User: What surface of the peptidase inhibitor family I36 protein does this minibinder cover?

The target sequence is MPSRAAAWECDHGWFCAYDGPHGTQRLTAIYPSACGQIVNIGLEGKGDKMSSYWNRSDRAIWFLNWTGSTWDTLFVTGKYGHQYTVPSHADNKIDAIQLHCIP

The starting binder is DKKMEKELIKLIKHPDPEVRKQALELIKYLREIVPSYFSKKSMKVIRKNIENLKKDGIKSIEEILKQ

Co-folded model of the target and the binder:
Amino acid sequence: MPSRAAAWECDHGWFCAYDGPHGTQRLTAIYPSACGQIVNIGLEGKGDKMSSYWNRSDRAIWFLNWTGSTWDTLFVTGKYGHQYTVPSHADNKIDAIQLHCIP
Amino acid sequence: DKKMEKELIKLIKHPDPEVRKQALELIKYLREIVPSYFSKKSMKVIRKNIENLKKDGIKSIEEILKQ
Repeated sequence: MPSRAAAWECDHGWFCAYDGPHGTQRLTAIYPSACGQIVNIGLEGKGDKMSSYWNRSDRAIWFLNWTGSTWDTLFVTGKYGHQYTVPSHADNKIDAIQLHCIP
Repeated sequence: DKKMEKELIKLIKHPDPEVRKQALELIKYLREIVPSYFSKKSMKVIRKNIENLKKDGIKSIEEILKQ
């Protein structure tokens, strides 16, 4: 049987981010709370590492880069979205996510 | 939210086609649930960019333009 490092580990209702492409090497798992919350992955020492994600939550996700003074939006995805690899301009630049409630 | 609307409209002009695609899919979803979510001004921007968006392989672009 494959090891615990199998791809796409993510509980239903969570947003999960991965250091590797294709859902490998999970960096963090975030359960949504307040609408519009920002979770700063950089404060956990994991900034600039996200290469893939799986959003198993009902929130739309903004992927943010810290410019030194403001959050810059790199891209977005809707409810339940995932990408095998993040867009190239955002690869290893994502410092935070913002989890928006949408209708 | 006006901020979300503004950011989505900015992202459909992004040079990366996957970024445009993800933003457009979210726009489609929001319009399906709340048909008046986007202002007339925002809808004009979407329509002006339609040919580039079709080149990105978004097969449901006409659904976004139903109004």

Model: It covers several target strands and their neighboring loops. The binder's first helix lies over target Trp62, Thr73, Phe75, Val76 and His100, and the loop after it reaches target His89. Its second helix runs from target Pro87, past Thr77 and Trp62, to Lys79, Ile102 and Pro103. All structures and binding effects here come from computer prediction, not measurement.

User: How does a candidate with the replacements D16E+L26F+L30F fare?

Model: Computed binding goes down sharply. In the starting binder, loop residue Asp16 only grazes the target around His89, while in the second helix Leu26 rests on target Ala60 and Trp62, and Leu30 on Ile102 and Pro103. The candidate cannot be placed reliably on the target. The larger rings may crowd the interface, but no single replacement can be blamed, and the starting design stays the running best.

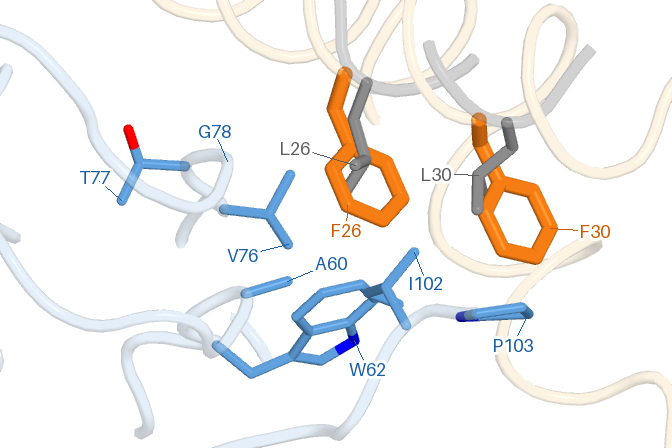
L26F and L30F near target Ala60, Trp62, Ile102 and Pro103, with old side chains in gray, new ones in orange and target residues in blue. In every panel, a dashed line is a polar contact in that particular model; some don't hold up in repeat predictions, and the text doesn't count them.

User: What about M4I, in the first helix?

Model: The predicted effect is positive, and M4I is carried forward. Binder Ile4 lies against target Trp62 and His100, just as methionine does. The contacts alone don't explain the gain, though a stiffer, branched side chain may give up less freedom when it settles against those rings.

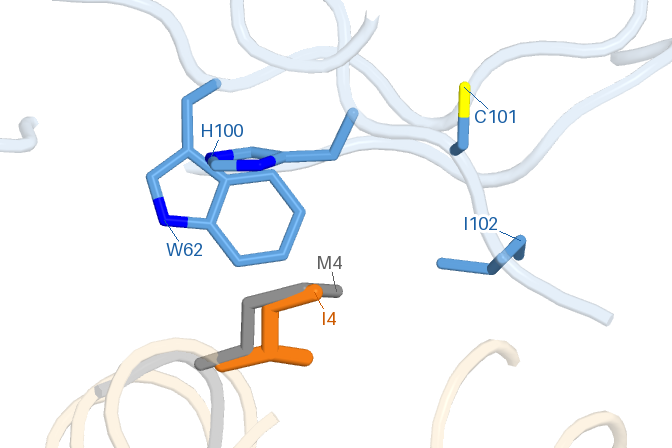
M4I beside target Trp62 and His100.

User: What does Q22I do in the second helix?

Model: This candidate is inferior by the score and is set aside. In the running best, binder Gln22 hydrogen-bonds to target Tyr53 and Thr77 and leans on Thr77 and Tyr84. Isoleucine has no polar group and keeps only the packing on Thr77. Binder Glu25 gains a hydrogen bond to target Tyr84, while Glu7 loses its bond to Trp62. The target's hydroxyl groups here probably want a polar partner.

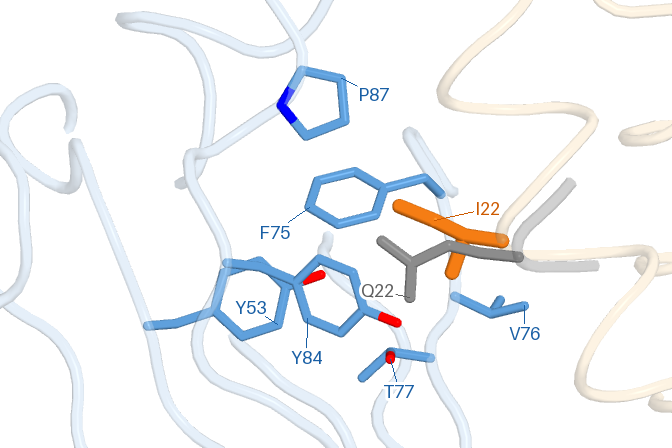
Q22I among target Tyr53, Thr77 and Tyr84.

User: And I4L+Q22Y+L24F together?

Model: The predicted effect is strongly negative, so none is kept. Binder Leu4 still touches target Trp62 and His100, and position 24 makes no lasting contact as either residue. Binder Tyr22 lies on target Phe75 and Pro87, abandoning glutamine's hydrogen bonds, and other contacts shift along the binder. Losing those bonds is a plausible cost, but this candidate cannot separate the replacements.

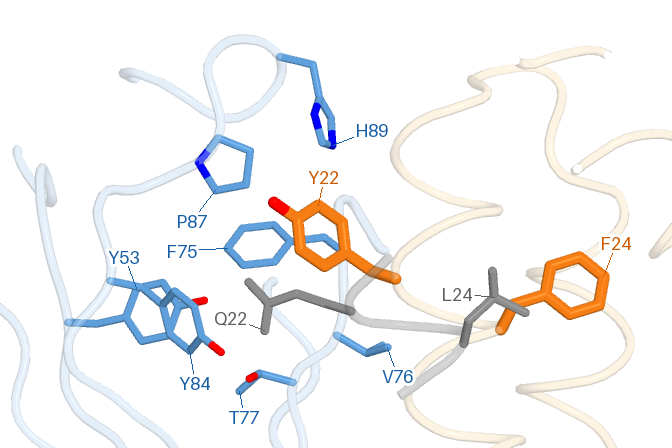
Q22Y and L24F, shown with target Tyr53, Phe75, Thr77 and Pro87.

User: How does L8F compare with the running best?

Model: Computed binding goes down, and leucine stays. Either residue at this first-helix position touches target Trp62. With phenylalanine, however, binder Ile4 loses contact with target Trp62 and His100, even as Leu26 gains Ala60 and Val76. The bulkier ring may lift the start of the helix away.

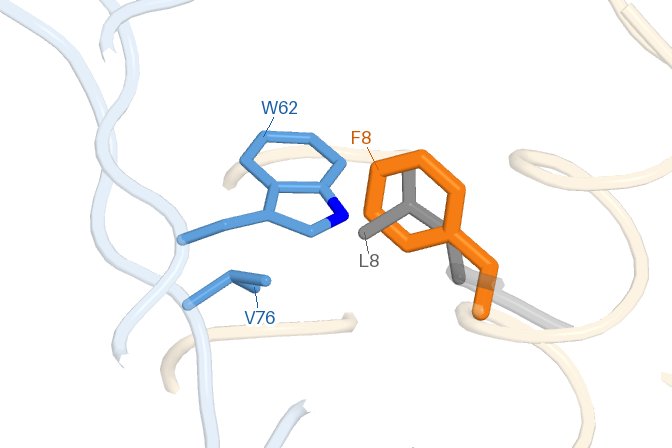
L8F near target Trp62 and Val76.

User: What happens with E7S, also in the first helix?

Model: It is superior by the score and joins M4I in the running best. Binder Glu7 hydrogen-bonds to target Trp62 and Thr73. Serine gives up the Thr73 bond but keeps the one to Trp62, and now also sits against that ring. A short polar side chain seems to allow a closer fit, which may matter more than the lost bond.

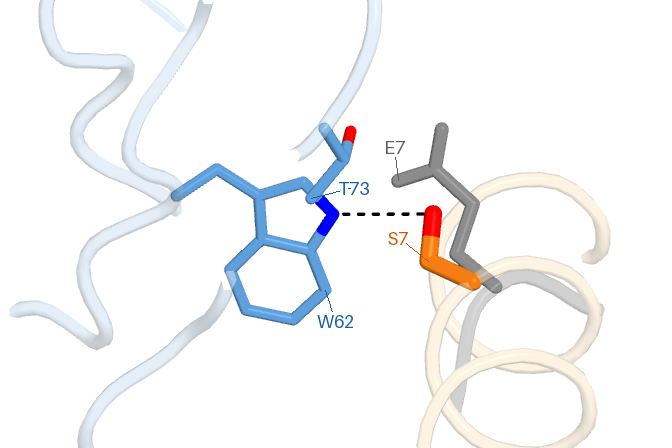
E7S beside target Trp62 and Thr73.

User: With Ser7 in the binder, what does Q22I do?

Model: Computed binding goes down steeply, so glutamine stays. Binder Ile22 only brushes target Val76 and Thr77, with no hydrogen bonds to Tyr53 or Thr77 and no packing on Tyr84. Seeing a loss in both backgrounds strengthens the inference that this site needs glutamine's reach and polar tip.

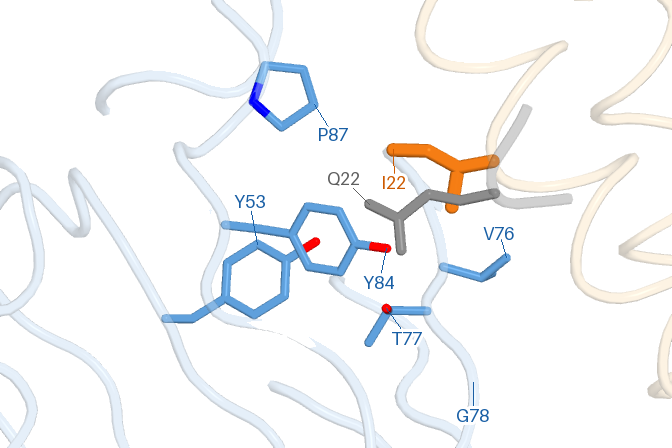
Q22I with target Tyr53, Val76, Thr77 and Tyr84.

User: What about D16Y, in the loop between the first two helices?

Model: The predicted effect is about neutral, and the running best stands. Binder Asp16 hardly reaches the target, whereas tyrosine settles against target His89. Meanwhile binder His14 loses its hydrogen bond to that same histidine, so the gain and loss may cancel.

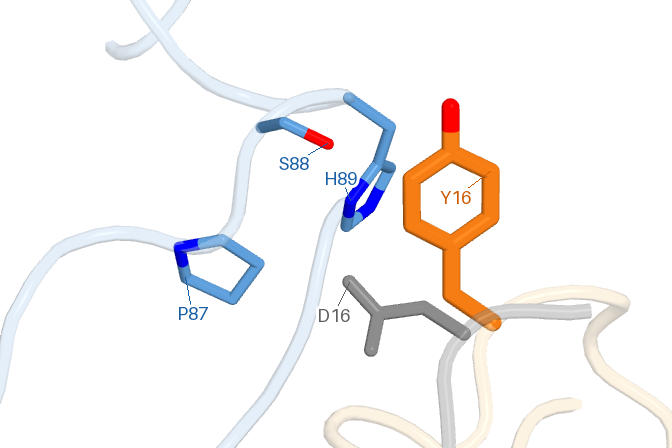
D16Y near target Pro87, Ser88 and His89.

User: How does L26F do by itself?

Model: It is far inferior by the score and is dropped. Binder Leu26 rests on target Trp62, but with phenylalanine the prediction finds no dependable binding arrangement. This replacement alone thus reproduces the kind of loss seen in the first candidate, which suggests that there is room for leucine here but not for an aromatic ring.

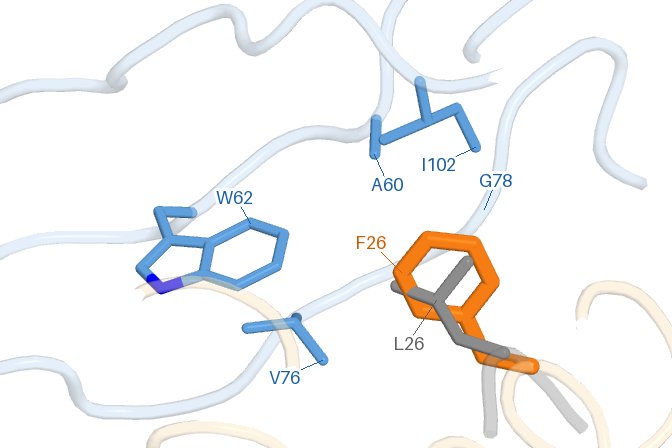
L26F near target Ala60, Trp62 and Val76.

User: What is the effect of I4E?

Model: The predicted effect is negative, and isoleucine stays. Binder Glu4 still lies against target Trp62 and His100 and even adds a hydrogen bond to His100. Binder Ser7 loses its packing on Trp62, while a few contacts form elsewhere. Partly shielding a charge from water probably costs more than the new bond returns.

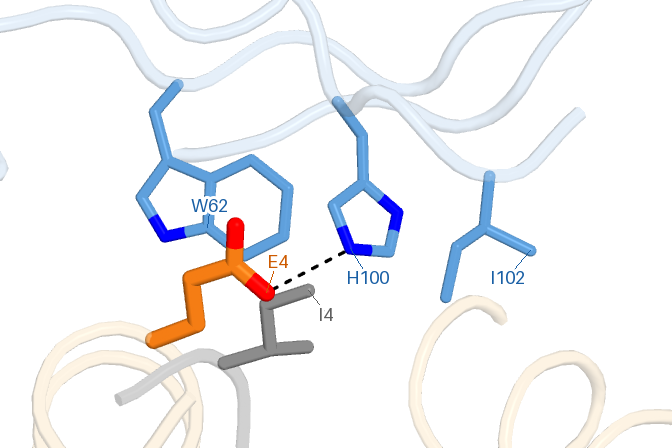
I4E beside target Trp62 and His100.

User: And S7T?

Model: Computed binding is essentially unchanged, so serine remains. Binder Thr7 keeps the hydrogen bond and packing with target Trp62 and also touches Thr73, while binder Leu8 slips off Trp62. Either small hydroxyl-bearing residue appears to suit the spot.

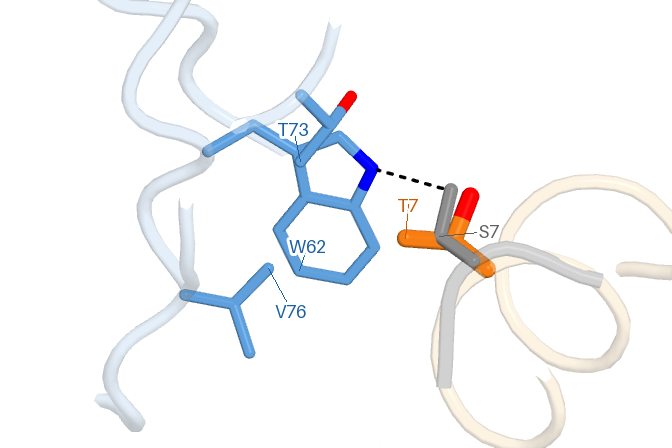
S7T with target Trp62, Thr73 and Val76.

User: What does L11I do, further along the first helix?

Model: Computed binding goes down, and the replacement is not kept. Binder Leu11 lies on target Phe75 and Val76, whereas isoleucine touches Thr73 instead. The hydrogen bond from binder His14 to target His89 disappears, and binder Tyr29 and Leu30 lose their packing on Pro103. The two side chains are the same size, so branching nearer the backbone probably fits this hydrophobic patch less well.

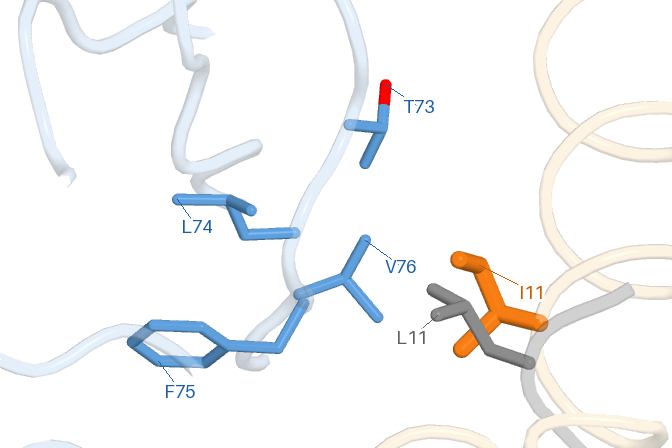
L11I near target Thr73, Phe75 and Val76.

User: How does Q22Y fare alone?

Model: It is inferior by the score, so binder Gln22 stays. Tyrosine again lies on target Phe75 and Pro87 rather than bonding to Tyr53 and Thr77. Binder Leu11 loses target Phe75, Val19 moves from Pro87 to His89, and His14 loses its bond to His89. The ring seems to intrude on its neighbors' places while leaving glutamine's job undone.

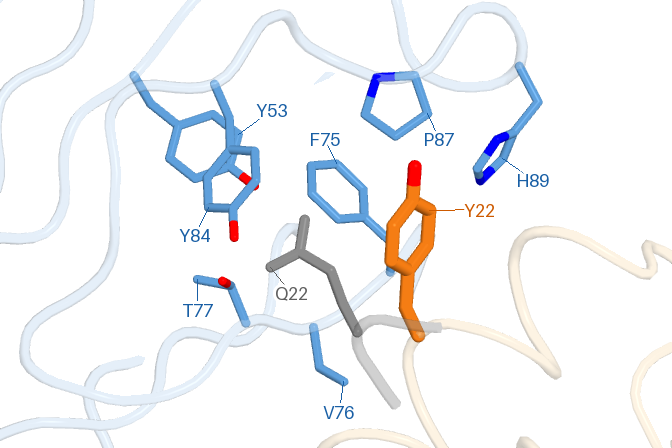
Q22Y among target Tyr53, Phe75, Thr77 and Pro87.

User: What about the combination S7D+D16N+V19I?

Model: Computed binding goes up, and all three enter the running best. Binder Asp7 keeps serine's hydrogen bond and packing with target Trp62. Asn16 touches and hydrogen-bonds to target His89, which aspartate only skims, and Ile19, in the second helix, covers Phe75 and Pro87 as valine does. Binder His14 loses its bond to His89, and Leu8 and Leu30 give up some packing. The asparagine's bond or a fuller fit at position 19 could help, but neither is tested alone.

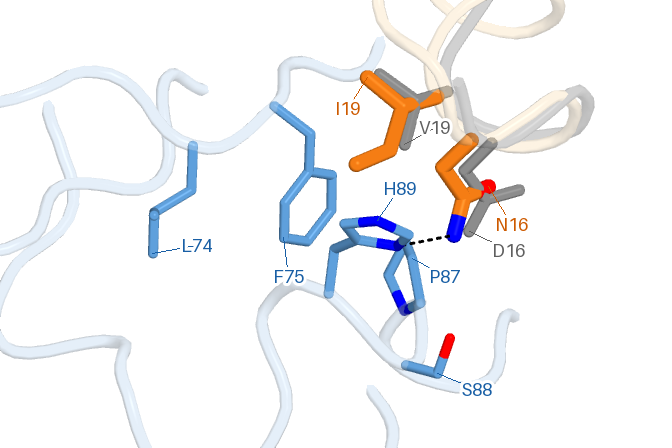
V19I and D16N near target Phe75, Pro87 and His89.

User: What happens with Y29H, late in the second helix?

Model: The candidate is about level by the score, and tyrosine is retained. Binder Tyr29 hydrogen-bonds to target Lys79 and the Pro103 backbone, and lies against Lys79, Ile102 and Pro103. Histidine keeps only the backbone bond, while binder Leu8 regains target Trp62 and Leu30 regains Pro103. That bond and the recovered packing may be enough to compensate.

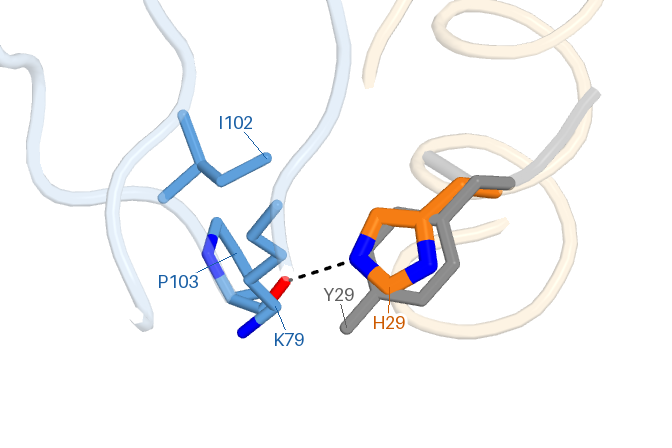
Y29H with target Lys79, Ile102 and Pro103.

User: And Y29V?

Model: Here the predicted effect is negative, leaving the running best as it is. Binder Val29 makes no lasting contact with the target, although Leu8 and Leu30 recover the same packing as with histidine. The comparison suggests that this position needs to reach and hydrogen-bond to the target's Pro103 backbone.

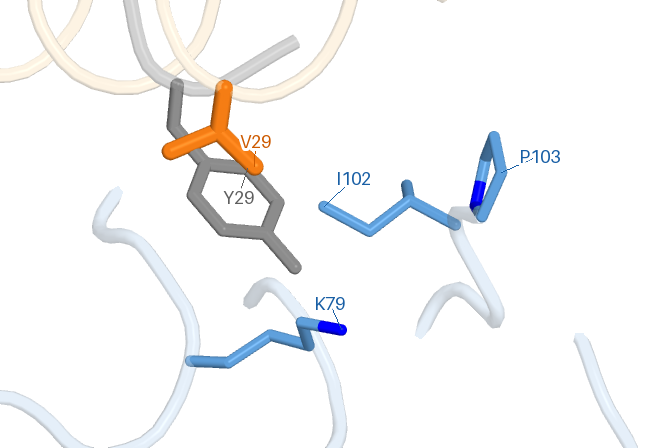
Y29V with target Lys79, Ile102 and Pro103.

User: How does E18W+K21E+L24I do, all in the second helix?

Model: Computed binding hardly moves, and these are not adopted. Binder Glu18 only grazes target Pro87, whereas tryptophan spreads over Phe75, Tyr84, Pro87 and Ala90. Positions 21 and 24 stay clear of the target before and after. Binder His14 loses its packing on target His89, Ile19 loses Pro87, and Gln22 loses its bond to Tyr53, so the new contacts may simply displace old ones.

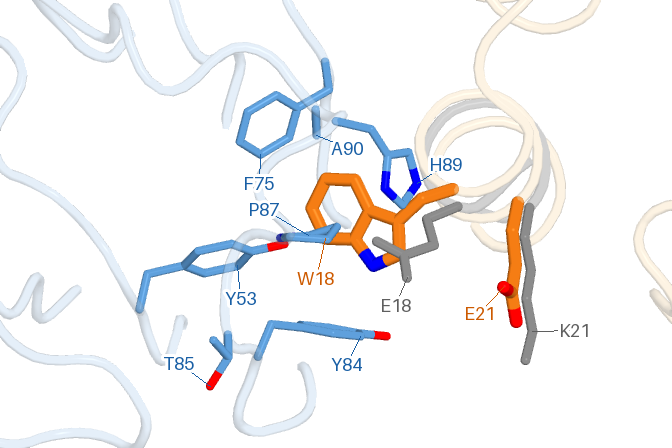
E18W and K21E, shown with target Phe75, Tyr84, Pro87 and Ala90.

User: Which design is best overall, and what does this target want from a binder?

Model: The best carries M4I+E7D+D16N+V19I relative to the start. It is far superior to the starting design by the score, and its interface is predicted with confidence.

Its sequence is DKKIEKDLIKLIKHPNPEIRKQALELIKYLREIVPSYFSKKSMKVIRKNIENLKKDGIKSIEEILKQ

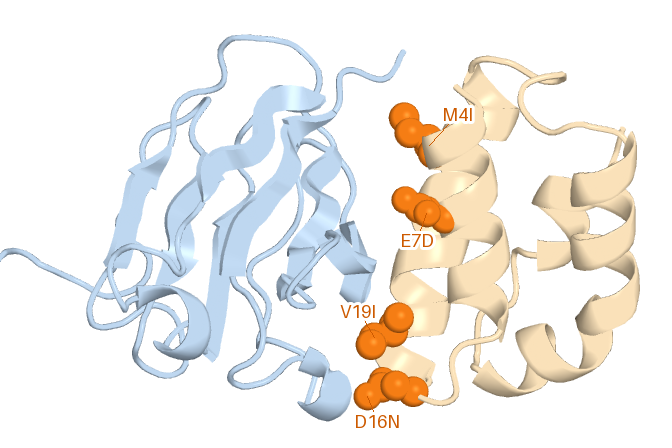
The final complex, with the target in pale blue, the binder in pale orange and the side chains that differ from the start as orange spheres.

Around target Trp62, the predictions favor isoleucine at binder position 4, leucine at 8 and 26, and a short hydrogen-bonding residue at 7. Target Phe75 is best covered by leucine at binder position 11, with isoleucine at 19 and asparagine at 16, facing target His89, supported only as part of a combination.

They also favor glutamine at binder position 22, bonded to target Tyr53 and Thr77, and tyrosine or histidine at 29, bonded to the target's Pro103 backbone. Binder Leu30, Ile33 and Val34 cover target Ile102 and Pro103, though none is varied alone.

The binder changes to avoid are phenylalanine at 26 or 8, glutamate at 4, isoleucine at 11, isoleucine or tyrosine at 22, and valine at 29. Large rings at 16 or 18 add contacts without a predicted gain, so this surface appears to reward close fit and well-placed hydrogen bonds over bulk.